Scientist: The surface this nanobody covers on the bacterial universal stress protein UspA is a strand, the helix beside it and the adjoining loops.

The target sequence is: MNIVVAYRSSKLAMKMLDTAIEHAKNYNGTIFVVTSLEGGSKQDVDEVNEARDSLEHAKKRIEKEGIACETHLLVHGLSAGEDIVEFAKEKKADEIIVGVQKKSKVGKFLMGSTAQHIILSAHCPVIAVKY

The starting binder, numbered sequentially rather than by an antibody scheme, is: QVQLVESGGGLVQAGGSLRLSCAASGSTSGVIVMGWYRQAPGKQRDFLAVILISGVALYADSVKGRFTISRDNAKNTAYLQMNSLKVEDTAVYYCAAGRDVLLKGAYWGQGTQVTVSS

Predicted complex (target, then binder):
């Protein structure tokens, strides 16, 4: 079983990783932790280093549980959602885990453009993890 | 498909300098990241440096200050300037290219031998 996590350093990060770990244990799965840096030539060294360090931390957490893990840091001229959908298709992912945050006290949930694109365009089931 | 051809390897005395080149050809639109690794006999392949199409470069601590990565986007070519070479730098040097800063699933060249003599 191949599990793709659409990973961002956020309050949801640990919950997304824990969900992936649970599913991987149940199905003898491999976890792909994927961050896509938003497009174009505007990356800076600090942003790239922070993303790399965050991915390495996530990898260590997963491997500590005895689970096979790959980390990927994609830099593309396209949206993060498109990058992650294409990556998941190439890896023949069985599921994609995305984060959704509650944006309003009145119970509204707002999905970012990345999560919306993944849900609408993925070839496989998408699991939305909320805060 | 992307083909990578390394050049510029050879024999050099300790303290000397060498410049490696890696030319990418084929379907190069996906060549966002180019990088260099090396492998000494009996050792794992070591990360040296990567450079993004934006010009952002990252280095391994072991070569920071001695090695400089650069690229010419018009030629789809990356360069590794290696200064103050040590005998310990003797290895096969591999170019890699892809869309992943961590070069997972990257295309790899055949390698070029660098030998540093005392």
């Amino acid at each position: 079983m191949n599990i793709v996590v659409a990973y961002r350093s956020s309050k949801l990060a640990m919950k997304m990783l824990d969900t992936a770990i649970e599913h991987a244990k149940n199905y003898n799965g491999t976890i792909f932790v994927v961050t896509s840096l938003e497009g174009g030539s505007k990356q800076d060294v600090d942003e790239v280093n922070e993303a790399r360090d965050s991915l390495e931390h996530a990898k260590k957490r997963i491997e500590k549980e005895g689970i096979a893990c790959e980390t990927h840091l994609l830099v593309h001229g396209l949206s993060a959602g498109e990058d992650i959908v294409e990556f998941a298709k190439e890896k023949k992912a069985d599921e994609i885990i995305v984060g959704v945050q509650k944006k309003s006290k009145v119970g509204k949930f707002l999905m970012g453009s990345t999560a919306q694109h993944i849900i609408l365009s993925a070839h496989c089931p998408v699991i939305a993890v909320k805060y | 498909q992307v083909q990578l051809v390394e050049s510029g390897g050879g024999l050099v005395q300790a303290g000397g300098s060498l410049r490696l080149s890696c030319a990418a050809s084929g379907s190069t639109s996906g060549v966002i990241v180019m990088g260099w690794y090396r492998q000494a006999p009996g050792k794992q392949r070591d990360f040296l440096a990567v450079i993004l199409i934006s010009g952002v470069a990252l280095y391994a601590d072991s070569v920071k200050g001695r090695f400089t990565i650069s690229r010419d986007n018009a030629k789809n070519t990356a360069y590794l300037q290696m200064n103050s070479l040590k005998v310990e730098d003797t290895a096969v040097y591999y170019c890699a290219a892809g869309r992943d800063v961590l070069l997972k699933g990257a295309y790899w060249g055949q390698g070029t031998q660098v030998t540093v003599s005392s």

How do they meet?

Colleague: All structures and binding effects here are computed predictions, not measurements. The binder's CDR3 runs along the strand, with R99 and V101 making backbone hydrogen bonds to target V75 and L73. CDR1 touches target V75, and CDR2 reaches the helix.

Scientist: The first step is R99H+L103F. Besides its backbone bond, binder R99 touches target H76 and forms salt bridges with E86 and E90; binder L103 has no steady contact. Where does the variant stand against the start?

Colleague: Ahead in predicted binding, so it becomes the incumbent, the design that edits build on. H99 keeps the backbone bond and the H76 contact without the salt bridges, and F103 finds no steady partner. Binder V101 gains target R52, while binder L52 loses target V75. The bridges seem dispensable, but neither edit can take sole credit.

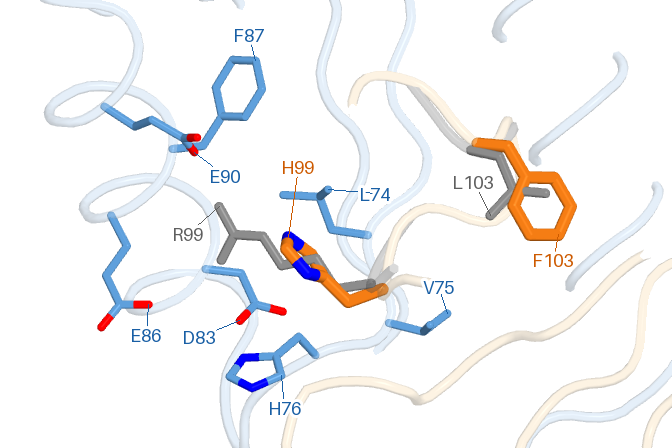
R99H+L103F near target V75, H76, E86 and E90, with old side chains gray, new ones orange and target residues blue. Each close-up shows one of several predicted models, with close polar atoms joined by dashes; the text goes by what most predictions agree on, which may be fewer bonds.

Scientist: Binder I32 touches target V75, and binder V101 lies against target R52, L73 and V75. Would binding be better or worse after I32M+V101G?

Colleague: Far worse, by prediction, and the variant cannot be placed reliably. Glycine may loosen the strand pairing and leave a gap, though I32M could contribute.

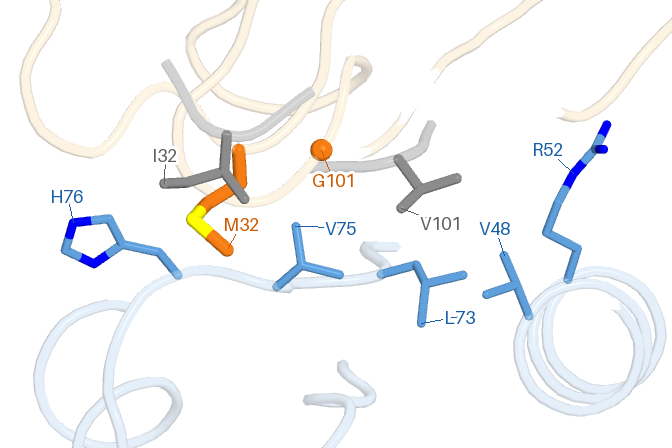
I32M+V101G laid onto the earlier design's pose, near target R52, L73 and V75.

Scientist: Can G30N+L58I be regarded as beneficial? Binder G30 has no steady contact, and L58 rests on target V48 and N49.

Colleague: Yes, it is predicted to help, and both edits carry forward. N30 makes no lasting contact, while I58 spans target V45, V48, N49 and R52. Branching close to the backbone may suit this helix, although the edits are not separated.

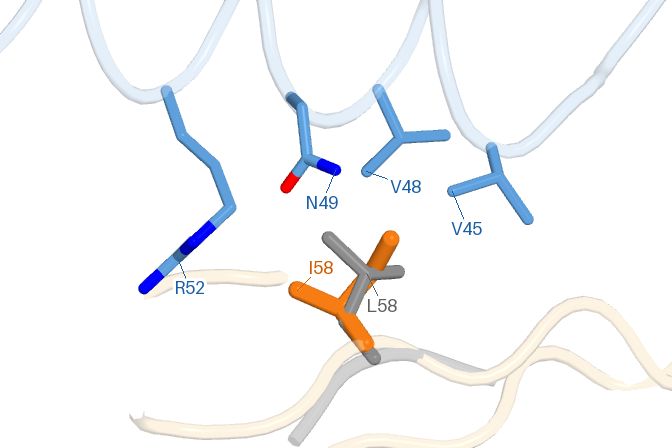
L58I beside target V45, V48, N49 and R52.

Scientist: Binder L102 lies along target T71, H72 and L73. Where does L102W stand against the incumbent?

Colleague: Far behind in the predictions, with no dependable bound arrangement. Tryptophan's double ring is probably too large for this spot.

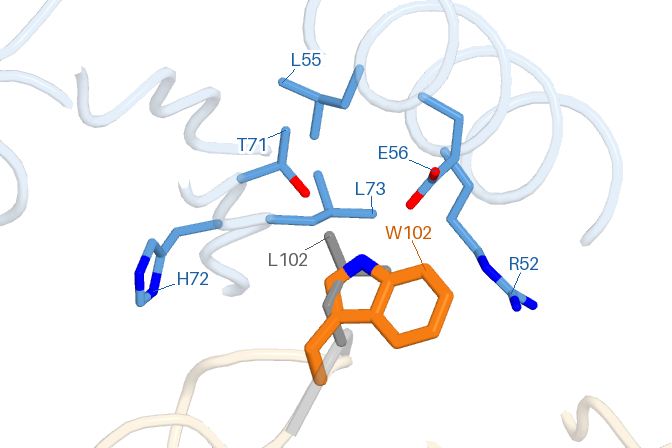
L102W near target R52, L55, T71, H72 and L73.

Scientist: Would binding be better or worse after I32K, where the isoleucine touches target V75?

Colleague: Better, as computed, and K32 joins the incumbent. It still touches V75, presumably through its hydrocarbon stem. Binder V56 gains target Q43 and binder V101 loses target V75, but these shifts don't clearly explain the gain.

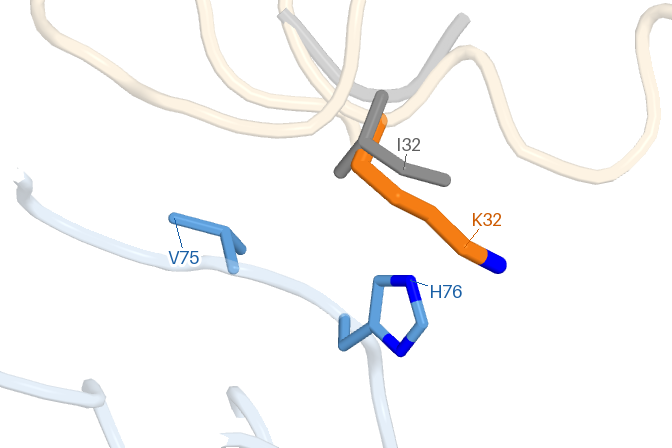
I32K beside target V75 and H76.

Scientist: In the incumbent, binder L52 also touches target V75. Is L52I beneficial?

Colleague: No, it is predicted to be inconsequential, so leucine stays. Isoleucine keeps target V75 and adds V48, so an extra contact need not bring an advantage.

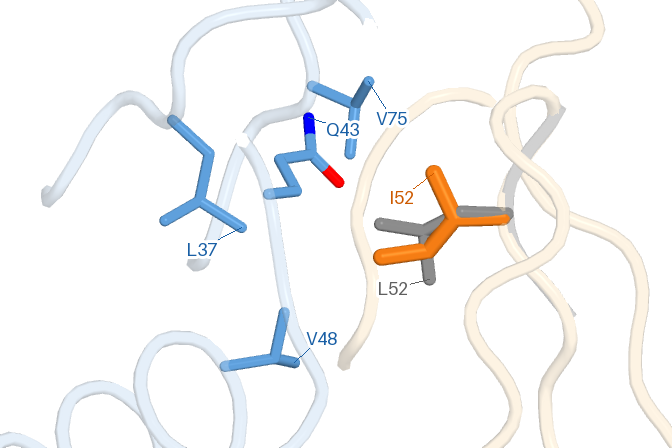
L52I among target L37, Q43, V48 and V75.

Scientist: Binder K32 touches target V75, and binder V101 sits against its backbone partner, target L73. Where does K32S+V101L stand?

Colleague: Far behind, as modelled. S32 hydrogen-bonds to the backbone of target V75, and L101 adds target V48 and V75. However, binder V56 loses target Q43, and binder I58 loses target N49 and R52. The larger leucine may push CDR2 off its seat, though serine could share the blame.

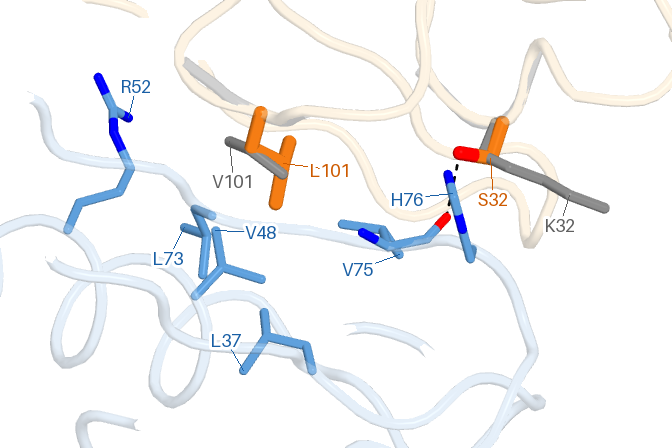
K32S+V101L near target V48, R52, L73 and V75.

Scientist: Binder A57 grazes target V45, while binder I58 covers target V45, V48, N49 and R52. Better or worse after A57S+I58V?

Colleague: Neither; predicted binding is similar, and the incumbent stays. S57 still only brushes V45, and V58 keeps the helix contacts except V45. Binder H99 gains a hydrogen bond to target H76, and binder V101 reaches target R52. Valine branches like isoleucine, which may make it an adequate substitute.

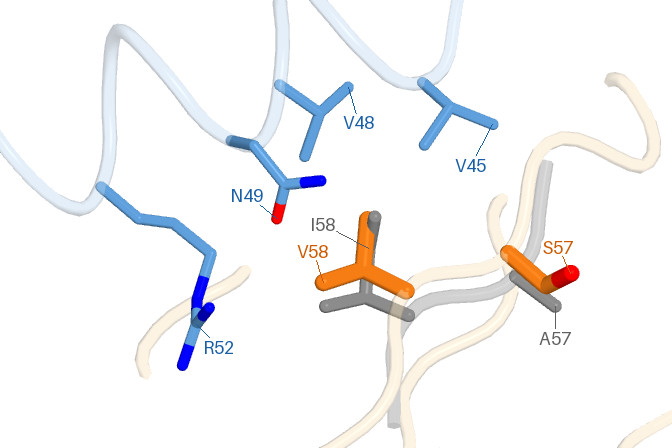
A57S+I58V beside target V45, V48, N49 and R52.

Scientist: Can I58M+K104T be considered beneficial? Binder I58 has those helix contacts, and K104 touches target H72, near the like-charged target K59.

Colleague: No, it is computed to be detrimental. T104 keeps H72 and hydrogen-bonds to the backbone of target T71, but M58 touches only target V48, and binder V56 loses target Q43. Poorer coverage of the helix plausibly outweighs any relief of charge repulsion.

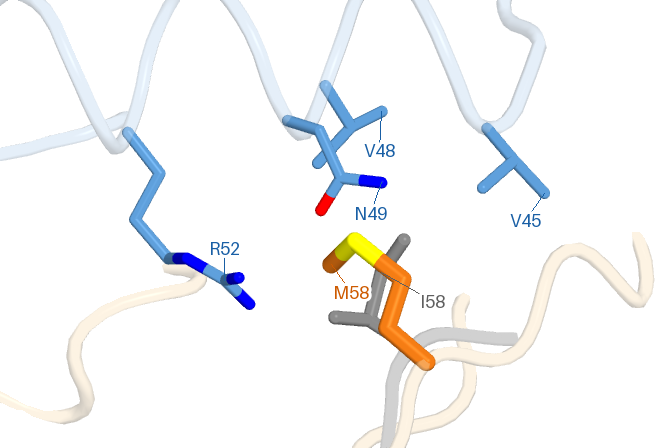
I58M beside target V45, V48, N49 and R52.

Scientist: Binder V33 touches target V75, and binder H99 pairs with that residue's backbone. Where does V33L+H99R stand?

Colleague: Far behind by prediction, without a trustworthy placement to explain why. Arginine makes the backbone bond in the starting design, so crowding by L33 is a possibility, but the pair cannot be disentangled.

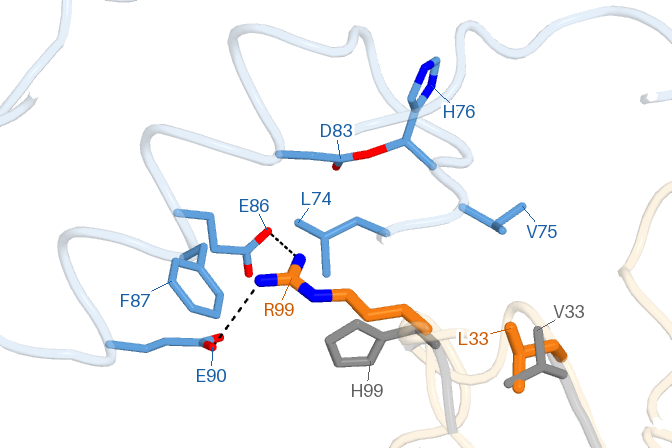
V33L+H99R near target V75, H76, E86 and E90.

Scientist: Would binding be better or worse after I58F+K104H, replacing the isoleucine on the target helix and the lysine on target H72?

Colleague: Much worse, the predictions say. H104 keeps H72 and bonds to the backbone of target T71, while F58 retains target V45, V48 and N49 but loses R52. A rigid ring may fit the helix poorly, though the contact changes look small for such a drop.

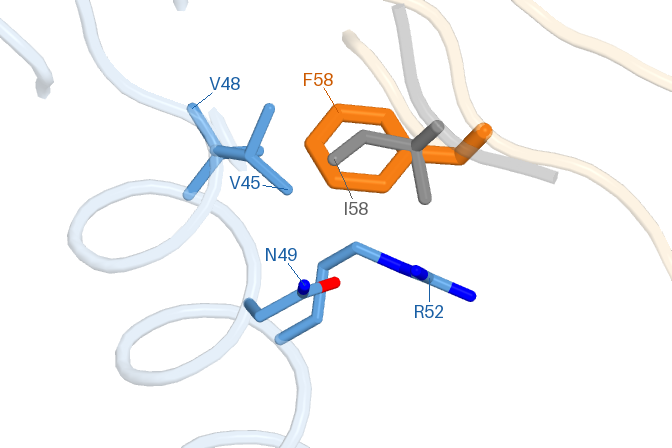
I58F beside target V45, V48, N49 and R52.

Scientist: Binder K32 touches target V75, and binder K104 touches target H72 near K59. Is K32M+K104L beneficial?

Colleague: No, it is expected to weaken binding. M32 touches target V75 and H76, but L104 loses steady contact, and binder I58 loses target N49. Lysine's contact with H72 may be worth keeping despite the nearby charge, or the cost may lie at position 32.

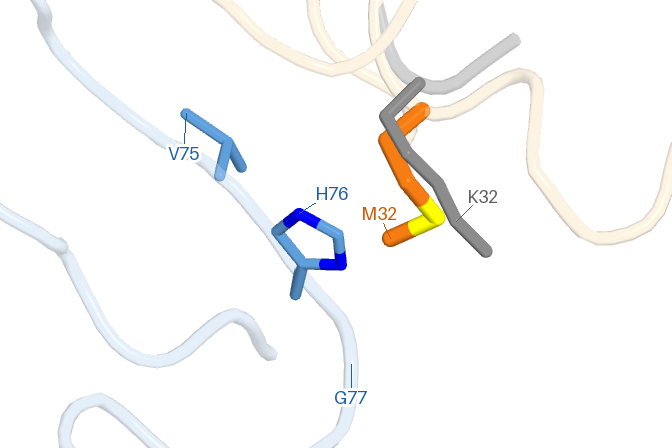
K32M beside target V75, H76 and G77.

Scientist: Binder S54 hydrogen-bonds to target Q43, and binder I58 spans the helix. Where does S54G+I58V stand?

Colleague: Level with the incumbent in predicted binding, and it is not adopted. G54 loses the hydrogen bond, V58 again gives up target V45, and binder V101 gains target R52. The bond to Q43 seems to add little, perhaps because water can replace it.

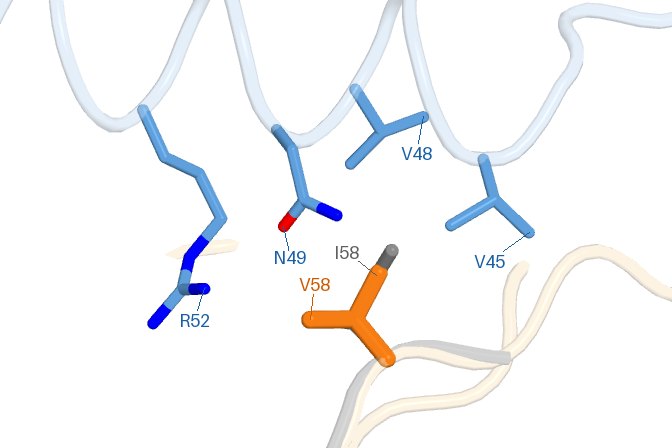
I58V beside target V45, V48, N49 and R52.

Scientist: Binder V101 pairs with target L73, and binder L102 covers target T71, H72 and L73. Better or worse after V101I+L102N?

Colleague: Far worse, as computed. I101 keeps the pairing and adds target V75. N102 bonds to the backbone of target T71 but gives up leucine's packing, probably a poor trade, though I101 may also cost something.

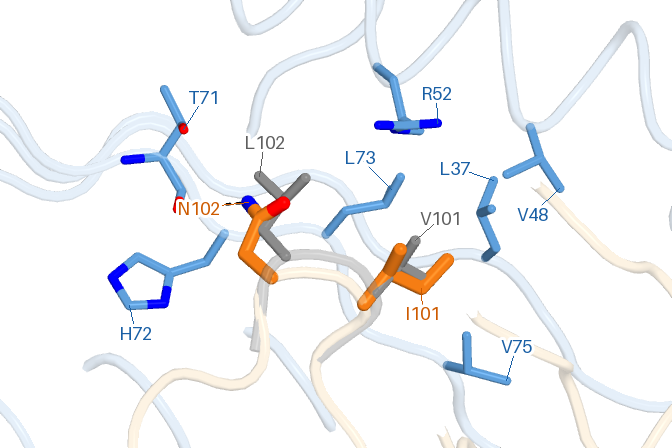
V101I+L102N near target T71, H72, L73 and V75.

Scientist: Can N30D+L102F be regarded as beneficial? Binder N30 has no steady partner, and L102 has those same strand contacts.

Colleague: No, it makes little predicted difference, so the incumbent stays. D30 remains unengaged, while F102 keeps the strand contacts and reaches target R52 and L55. Nearby contacts shift both ways, with binder V56 gaining target V48 and binder I58 losing target N49. A single nonpolar ring apparently fits here.

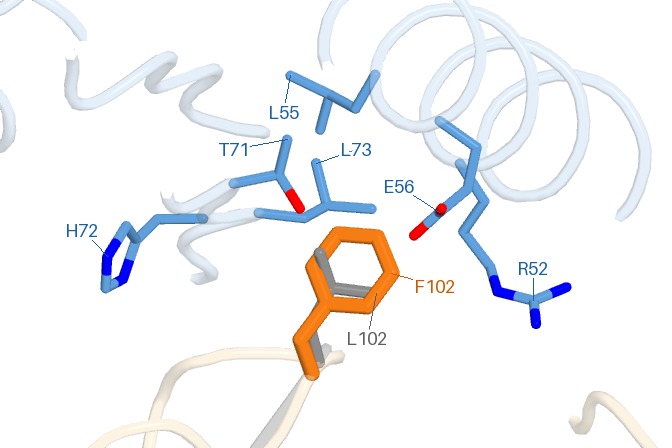
L102F near target R52, L55, T71, H72 and L73.

Scientist: Where does V101I stand alone, replacing the valine against target L73?

Colleague: Behind the incumbent, as modelled. I101 keeps the backbone bond and adds target V48 and V75, but binder I58 loses target R52. Even one more carbon may crowd the interface. The larger drop with V101I+L102N suggests that asparagine carries its own penalty.

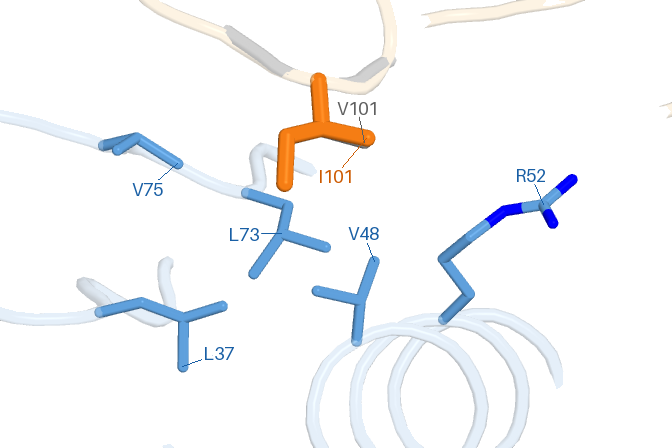
V101I among target L37, V48, R52, L73 and V75.

Scientist: Binder L52 touches target V75, and binder V56 lies against target Q43, D44 and V45. Better or worse after L52M+V56S?

Colleague: Far worse in the predictions. M52 shifts to target V48, and S56 only skims Q43 and V45. Binder V101 gains target V75, while binder I58 loses target R52. Losing valine's nonpolar bulk is a plausible cause, but methionine's share is unknown.

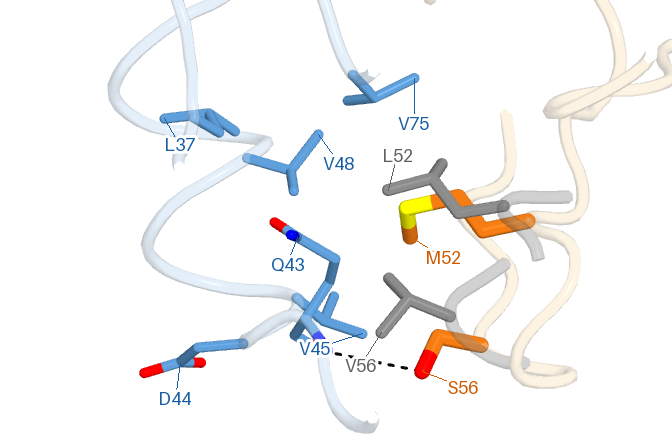
L52M+V56S near target Q43, D44, V45, V48 and V75.

Scientist: Is I58Y beneficial, given that the isoleucine covers target V45, V48, N49 and R52?

Colleague: No, it is predicted to be strongly detrimental. Y58 keeps only R52. As a lone edit, it supports the inference that an aromatic ring sits badly on this helix.

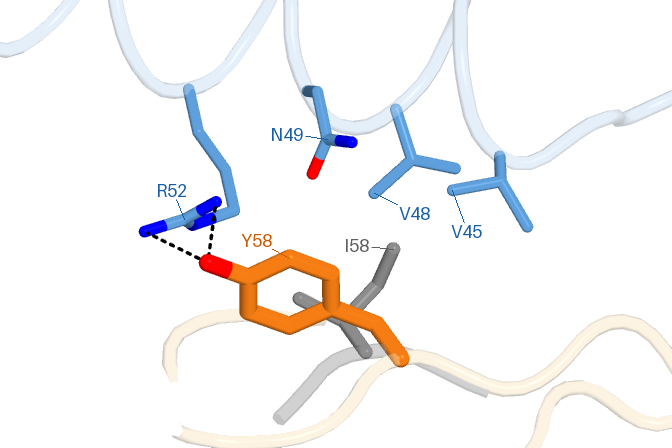
I58Y beside target V45, V48, N49 and R52.

Scientist: Which design is best overall?

Colleague: The one carrying G30N+I32K+L58I+R99H+L103F. It is predicted to bind far better than the start, with a confidently modelled interface.

Its sequence is: QVQLVESGGGLVQAGGSLRLSCAASGSTSNVKVMGWYRQAPGKQRDFLAVILISGVAIYADSVKGRFTISRDNAKNTAYLQMNSLKVEDTAVYYCAAGHDVLFKGAYWGQGTQVTVSS

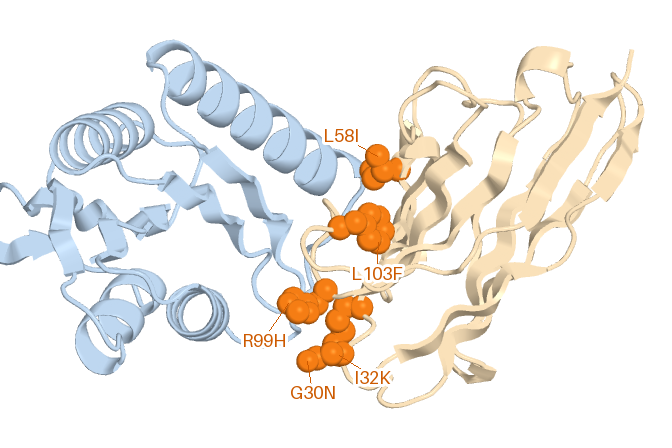
The whole final complex, with the target pale blue, the binder pale orange and side chains that differ from the start as orange spheres.

Scientist: What does this target want from a binder?

Colleague: The predictions favor a CDR3 laid along the strand. Binder H99 and V101 make backbone bonds to target V75 and L73, and binder D100, never varied, hydrogen-bonds to target H72 and L73. Valine is favored at binder position 101, and 102 takes leucine or apparently phenylalanine.

On the helix, they favor a compact, beta-branched side chain at binder position 58, isoleucine or valine, with binder V56 covering target Q43 to V45. Around target V75, they favor binder K32 over isoleucine, alongside the aliphatic V33 and leucine or isoleucine at 52.

In the binder, they argue against tyrosine at 58, tryptophan at 102 and enlarging 101. Less directly, from paired edits, they disfavor methionine or phenylalanine at 58, glycine at 101 and asparagine at 102. Added hydrogen bonds or contacts do not reliably improve predicted binding; the favored side chains seem to be those sized to let the binder meet strand and helix together.